The target is an Hpt domain-containing protein from unclassified Deltaproteobacteria.

Target sequence: MTTDKKNAIIVKIDPELEDLIPQFMENTRKDIDAIVKALSENDLGTVRRIGHSMKSYGSGYGFDDISKTGKAIEGAALSNNLSAVSECVNALTNYLNQVKVVYAE

Starting minibinder: SEEEEDRRFLRQLRRIIRRLIRRAEEFFPDSELGQEILKIIEQPDISVEEAYERLQELKEEYENDEENDEYAFFRFVLRNFLDLMKDVIEERRQ

Here is the predicted structure of the unmutated complex.
């Protein structure tokens, strides 16, 4: 993922989904917060479950990078690799901060 | 009127869920939870408050399948819809 703050990450989303996207983003950020909390508690079961959920919902809305990162989080949790989970969380947080949604068919 | 506002809001959610069902069909052979969501919000003259209550019941029904990819997707949709409806309901209490 690009971390350059001069350039937005452009995501093209189906215009029919426009009214849902702010709520989608808010709930995705809440899931990140839940992963951070679960990490602090060494609850890798919860990390894996949320990663699995992200893997499933990201691409359905048109955010393939959310799904890819969710899969990576799920895999890292299964391997007990806490540092890899933390890296994915940081990357996903930065991604969401840089995303600019464009509604196009 | 409140009834007209509910109708407009639910019409928009119906458009959204129909699009998401179509997208999900590219990845999952079955969209049972998505179809149940649509069935509730397309009921004629349903209010946002009644739709909210019915969708809460549906959410509870599907809480025990934690690993199914299809249910994970539509559980997240359901979470988003419930939050939007809750905002509408809470604004009316103000």
């Amino acid at each position: 993922m690009t971390t350059d703050k001069k350039n937005a990450i452009i995501v093209k989303i189906d215009p029919e989904l426009e009214d849902l996207i702010p709520q989608f983003m808010e709930n995705t950020r809440k899931d990140i917060d839940a992963i951070v909390k679960a990490l602090s508690e060494n609850d890798l079961g919860t990390v894996r479950r949320i990663g699995h959920s992200m893997k499933s919902y990201g691409s359905g809305y048109g955010f393939d990078d959310i799904s890819k990162t969710g899969k990576a989080i799920e895999g890292a949790a299964l391997s007990n690799n806490l540092s890899a989970v933390s890296e994915c969380v940081n990357a996903l947080t930065n991604y969401l901060n840089q995303v600019k949604v464009v509604y196009a068919e | 009127s409140e009834e007209e506002e509910d109708r407009r809001f639910l019409r928009q959610l119906r458009r959204i869920i129909r699009r998401l069902i179509r997208r999900a069909e590219e990845f999952f052979p079955d969209s049972e939870l998505g179809q149940e969501i649509l069935k509730i919000i397309e009921q004629p003259d349903i209010s946002v408050e009644e739709a909210y209550e019915r969708l809460q019941e549906l959410k509870e029904e599907y809480e025990n399948d934690e690993e199914n990819d299809e249910y994970a997707f539509f559980r997240f949709v359901l979470r988003n819809f419930l939050d939007l409806m809750k905002d509408v309901i809470e604004e009316r209490r103000q």

Every structure and every verdict on binding here comes from computation, not from experiment.

## Mutant 1

The binder swaps R79Y/F81H are strongly disfavored by the calculation. In the starting design, R79 lies against target N27, hydrogen-bonds to its backbone and forms a salt bridge with D31, while F81 rests on target L20. The mutant cannot be placed reliably on the target. Losing either the positive charge or the hydrophobic contact could be responsible.

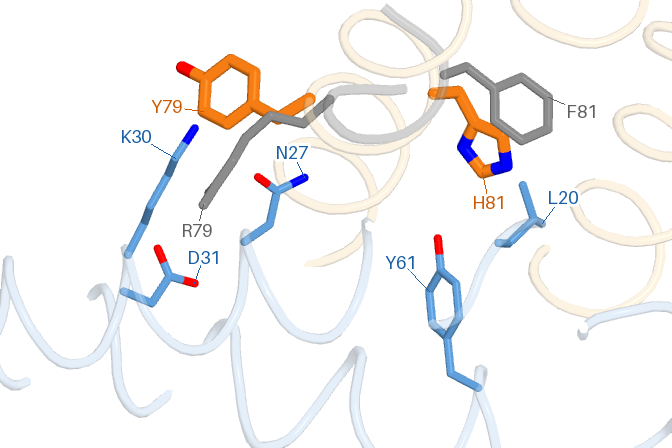
R79Y/F81H near target L20, N27 and D31, with old side chains gray, new ones orange and target residues blue. Each close-up shows one of several predicted models, with close polar atoms joined by dashes; the text goes by what most predictions agree on, which may be fewer bonds.

## Mutant 2

E2I/D69P leaves the prediction about level with the parent sequence, still the starting design. Binder position 2 stays clear of the target. D69, in helix 4, hydrogen-bonds to target H52 and S56, which proline only grazes, so those bonds appear dispensable.

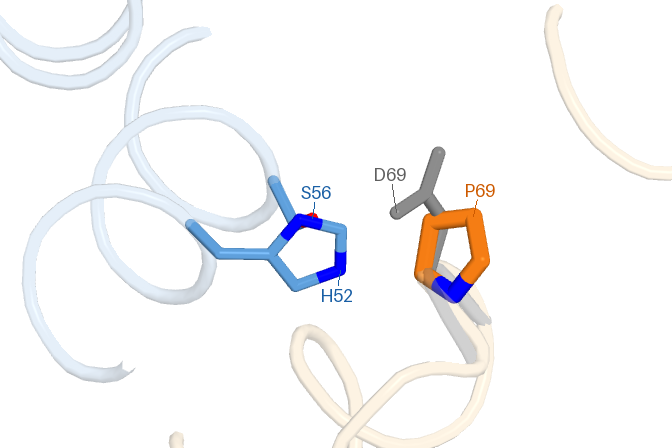
D69P beside target H52 and S56.

## Mutant 3

Q12I/N80D comes out ahead in the prediction and becomes the parent sequence. In binder helix 1, I12 still leans on target D19 but lacks glutamine's hydrogen bond. In helix 4, D80 does what asparagine did, packing against target L20 and Q23 and hydrogen-bonding to N27 and Y61. A carboxylate may accept those bonds more strongly, but the contacts do not explain the gain or assign it to either swap.

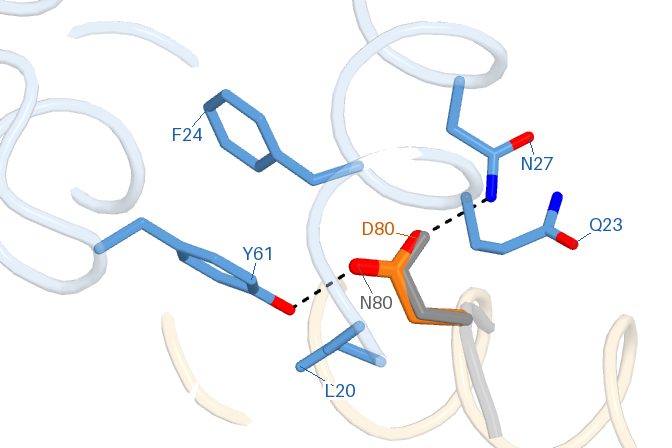
N80D among target L20, Q23, N27 and Y61.

## Mutant 4

A72I/D83S is predicted to bind more weakly than the parent sequence. Binder S83 preserves the aspartate's contacts with target Q23 and N27. A72 only brushes target H52, S53 and S56, whereas isoleucine presses on both serines. Binder F76 now meets target S53 and leaves F24, N27 and Y61, suggesting that the added bulk shifts helix 4.

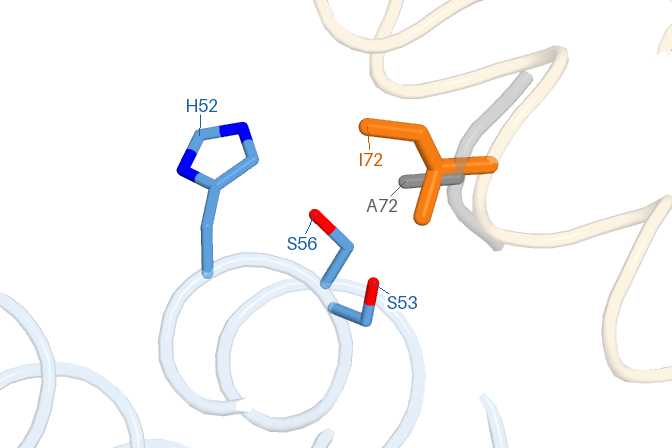
A72I facing target H52, S53 and S56.

## Mutant 5

The calculation favors I16V/F27L, and both swaps join the parent sequence. Binder V16 keeps isoleucine's contact with target L20, and L27 just reaches target S59 and G60, where phenylalanine had no lasting contact. Binder R22 gains a salt bridge to target E16, and binder R23 trades its hydrogen bond to target G60 for packing. Helix 1 may settle better with these smaller hydrophobic residues.

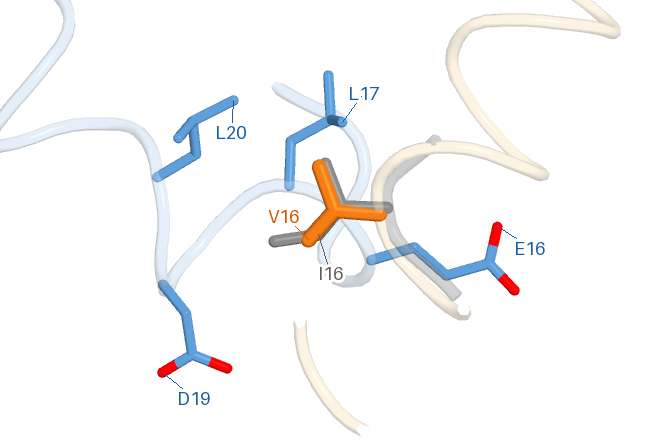
I16V near target E16, L17, D19 and L20.

## Mutant 6

R19M/L27A is much less likely to bind than the parent sequence, by the model. Methionine at binder position 19 still touches target D14 and L17, but loses arginine's salt bridge to D14 and its contact with E16. A27 falls short of the target. Binder I12, L20 and R22 also lose contacts, as though helix 1 loosens. The acidic patch plausibly needs arginine, though the alanine may share the blame.

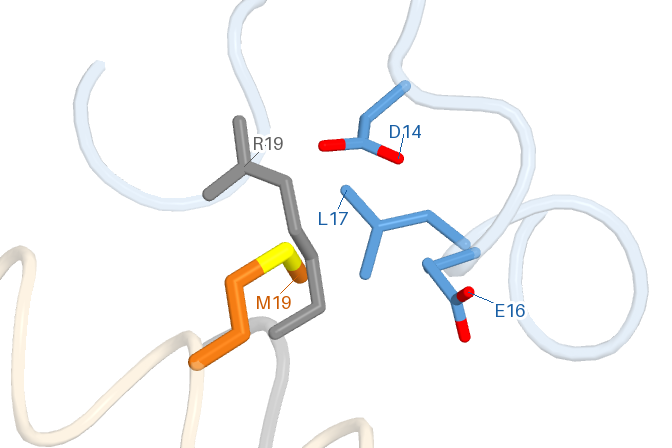
R19M against target D14, E16 and L17.

## Mutant 7

With F28W/D69P, predicted binding is essentially unchanged. Binder loop position 28 has no stable target contact with either ring. P69 gives up the hydrogen bond to target H52 and makes one to S56 through its backbone. Again the aspartate looks replaceable.

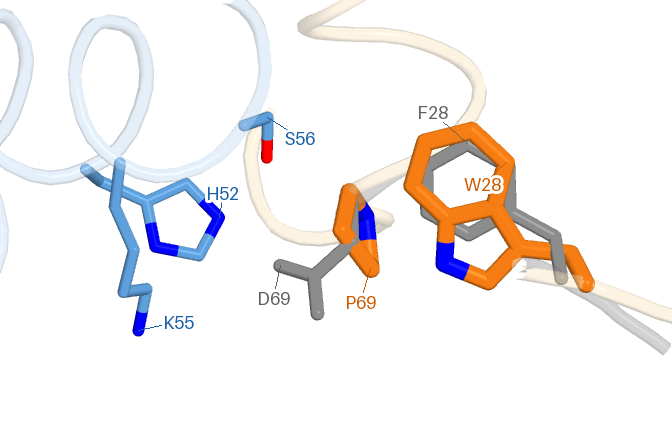
F28W/D69P with target H52, K55 and S56.

## Mutant 8

R23W/R79K falls behind the parent sequence in the prediction. Binder W23 lies on target S59 and G60 without arginine's hydrogen bond to the S59 backbone. Binder K79 keeps the salt bridge to target D31 but not the bond to the N27 backbone. Arginine's reach and multiple donors may suit these exposed carbonyls, and a new salt bridge from binder E66 to target R49 does not compensate.

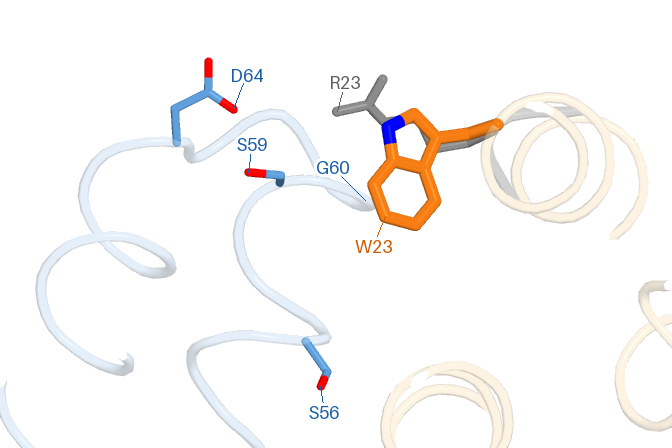
R23W over target S59 and G60.

## Mutant 9

The calculation is indifferent to E5Q/F28W. Neither binder position engages the target consistently, before or after, which probably explains the tolerance.

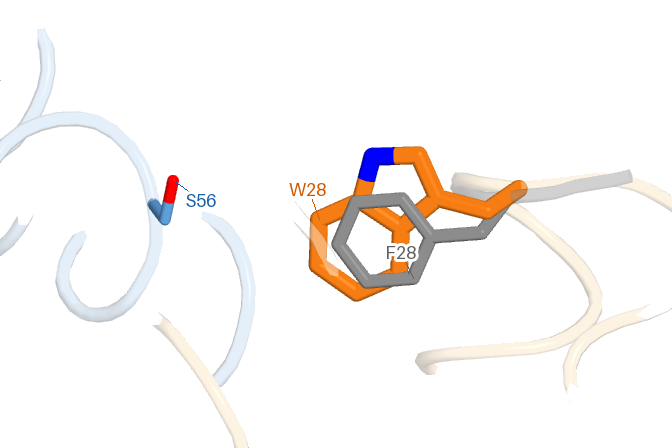
F28W with target S56.

## Mutant 10

A72I/D87E is predicted to bind far more weakly than the parent sequence. Binder E87 loses only a glancing contact with target Q23. I72 again pushes against target S53 and S56, and binder F76 again leaves target F24 for S53. Binder loop residue E67 also loses its salt bridge to target R48 and its backbone bond to H52. The repeated shift points to crowding at position 72, although that swap is never tested alone.

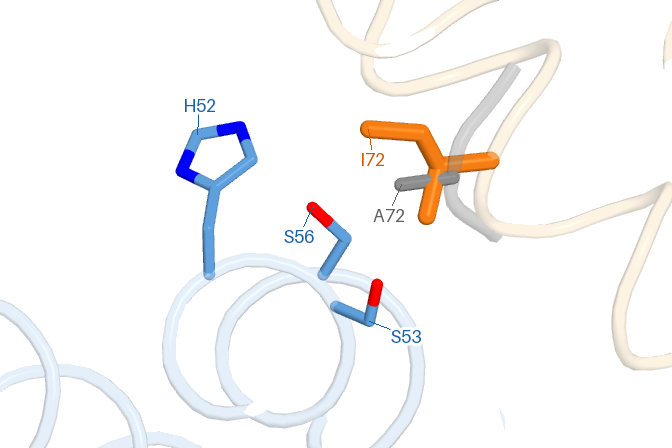
A72I next to target H52, S53 and S56.

## Mutant 11

L27V/D80N comes out far behind in the prediction. Binder V27, like alanine, fails to reach target S59 and G60, while N80 keeps the same partners as aspartate. In both mutants that shorten L27, binder R23 regains its bond to the target G60 backbone, hinting that leucine helps position helix 1. Such small contact changes do not account for so large a drop.

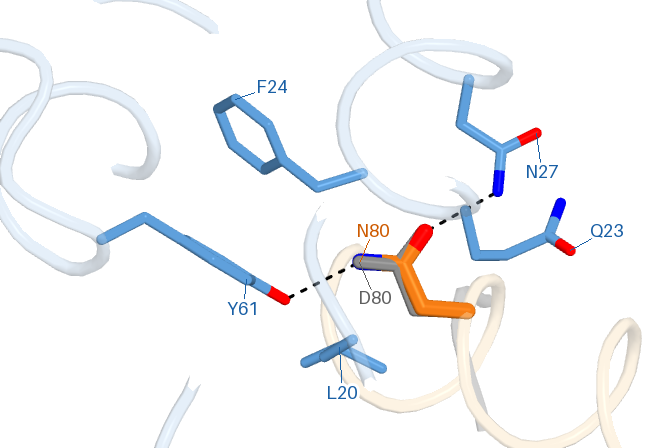
D80N amid target L20, Q23, N27 and Y61.

## Mutant 12

D80A/L84V is about as likely to bind as the parent sequence, by the model. Binder A80 loses the hydrogen bonds to target N27 and Y61, while V84 keeps target Q23 and adds L20. Binder V77, R79 and F81 shed contacts, but L13 and R15 gain target L20 and E16, respectively. The new packing may offset the losses; in this setting, the aspartate is not essential.

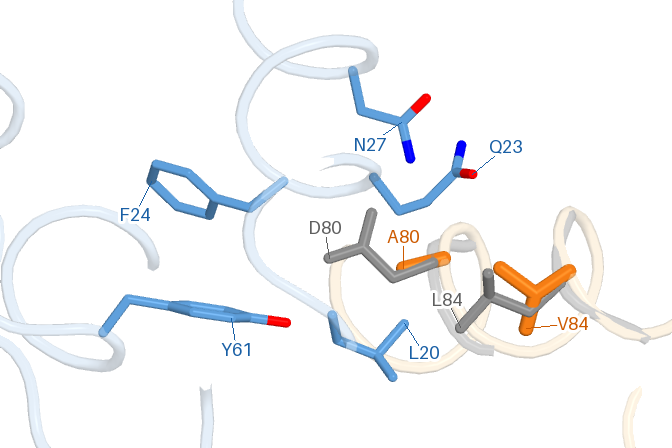
D80A/L84V near target L20, Q23, N27 and Y61.

## Mutant 13

The calculation heavily disfavors A72T/R79H. Binder T72 packs against target H52, S53 and S56, another branched residue where alanine seems to suffice. Binder H79 still touches target N27, but, shorter than arginine and mostly neutral, it loses both the backbone hydrogen bond and the D31 salt bridge. Either swap could be costly.

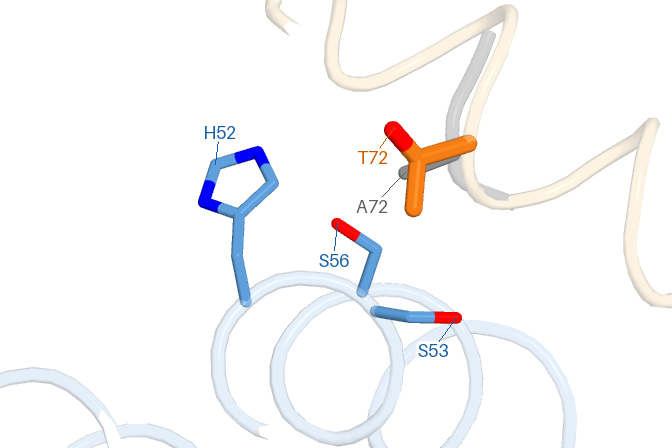
A72T against target H52, S53 and S56.

## Mutant 14

D69P/F76Q draws roughly level with the parent sequence in the prediction. Binder P69 merely skims target S56, without the H52 bond. Q76 lets go of target F24 and N27 but stays on Y57 and Y61, and the binder backbone at 76 and 77 now hydrogen-bonds to Y61. These bonds may make up for the missing ring. Binder R79 loses its bond to the target N27 backbone, so that bond alone is probably not decisive.

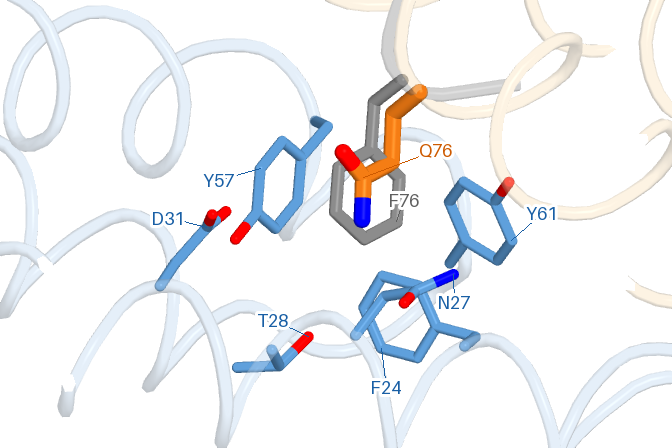
F76Q among target F24, N27, Y57 and Y61.

## Mutant 15

For F73V/F81R, the model makes binding far less likely. Binder F73 covers target G60 and the flanking Y57 and Y61; valine reaches only the glycine. R81 hardly meets target L20, where phenylalanine offered a hydrophobic face. Binder F76 and V77 lose target Y61, and I12 loses D19. Glycine leaves room for a large ring, so vacating that space probably hurts, though the charge at 81 may too.

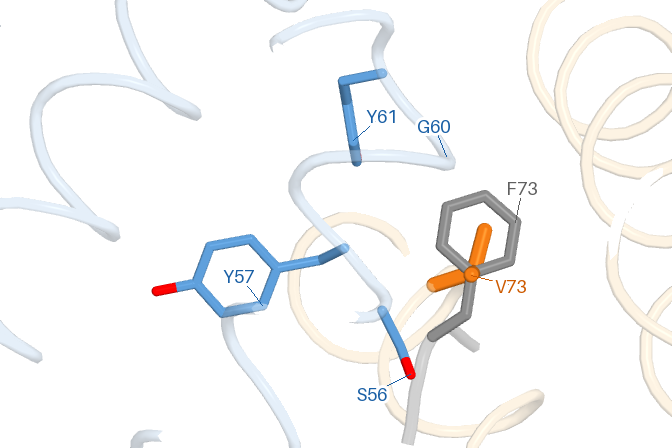
F73V facing target Y57, G60 and Y61.

## Mutant 16

I12R/D80N is disfavored by the calculation, even though binder R12 adds a salt bridge to target D19 and N80 retains aspartate's contacts. An exposed ion pair may be worth little. Both mutants restoring N80 fall behind, suggesting a preference for aspartate over asparagine that the contacts leave unexplained.

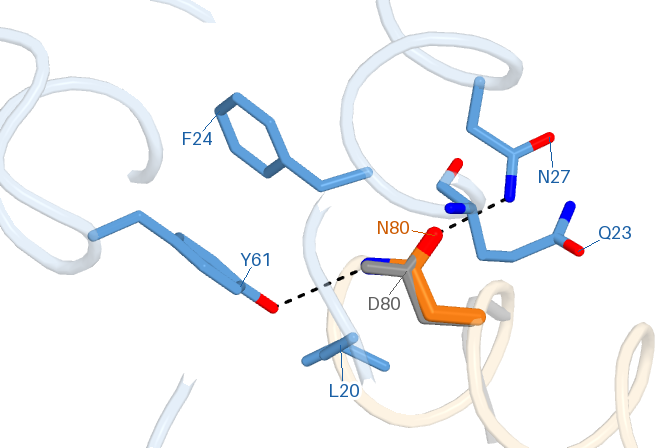
D80N surrounded by target L20, Q23, N27 and Y61.

## What the target wants

The best design is mutant 5, carrying Q12I/I16V/F27L/N80D. It is predicted to bind more tightly than the starting design, with a confidently modelled interface.

Final sequence: SEEEEDRRFLRILRRVIRRLIRRAEELFPDSELGQEILKIIEQPDISVEEAYERLQELKEEYENDEENDEYAFFRFVLRDFLDLMKDVIEERRQ

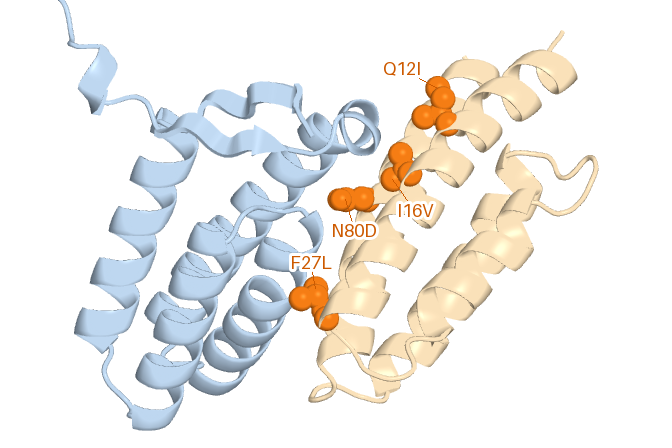
The final complex, with the target pale blue, the binder pale orange and side chains that differ from the start as orange spheres.

Since the swaps come in pairs, preferences at single positions remain inferences. The predictions favor a hydrophobic center: binder F73 over target Y57, G60 and Y61, with binder V16, L20 and F81 covering target L17 and L20. Around it they favor arginines: binder R19 for target D14, R23 for the S59 backbone, and R79 for N27 and D31. Isoleucine at binder position 12, leucine at 27 and aspartate at 80 belong to the best-faring combination.

Binder positions 2, 5, 28 and 69 tolerate the swaps tried, as do glutamine at 76 and alanine at 80 alongside V84. The predictions argue against enlarging binder A72, shortening L27 or F73, replacing those arginines, restoring N80, or putting a polar residue at 81.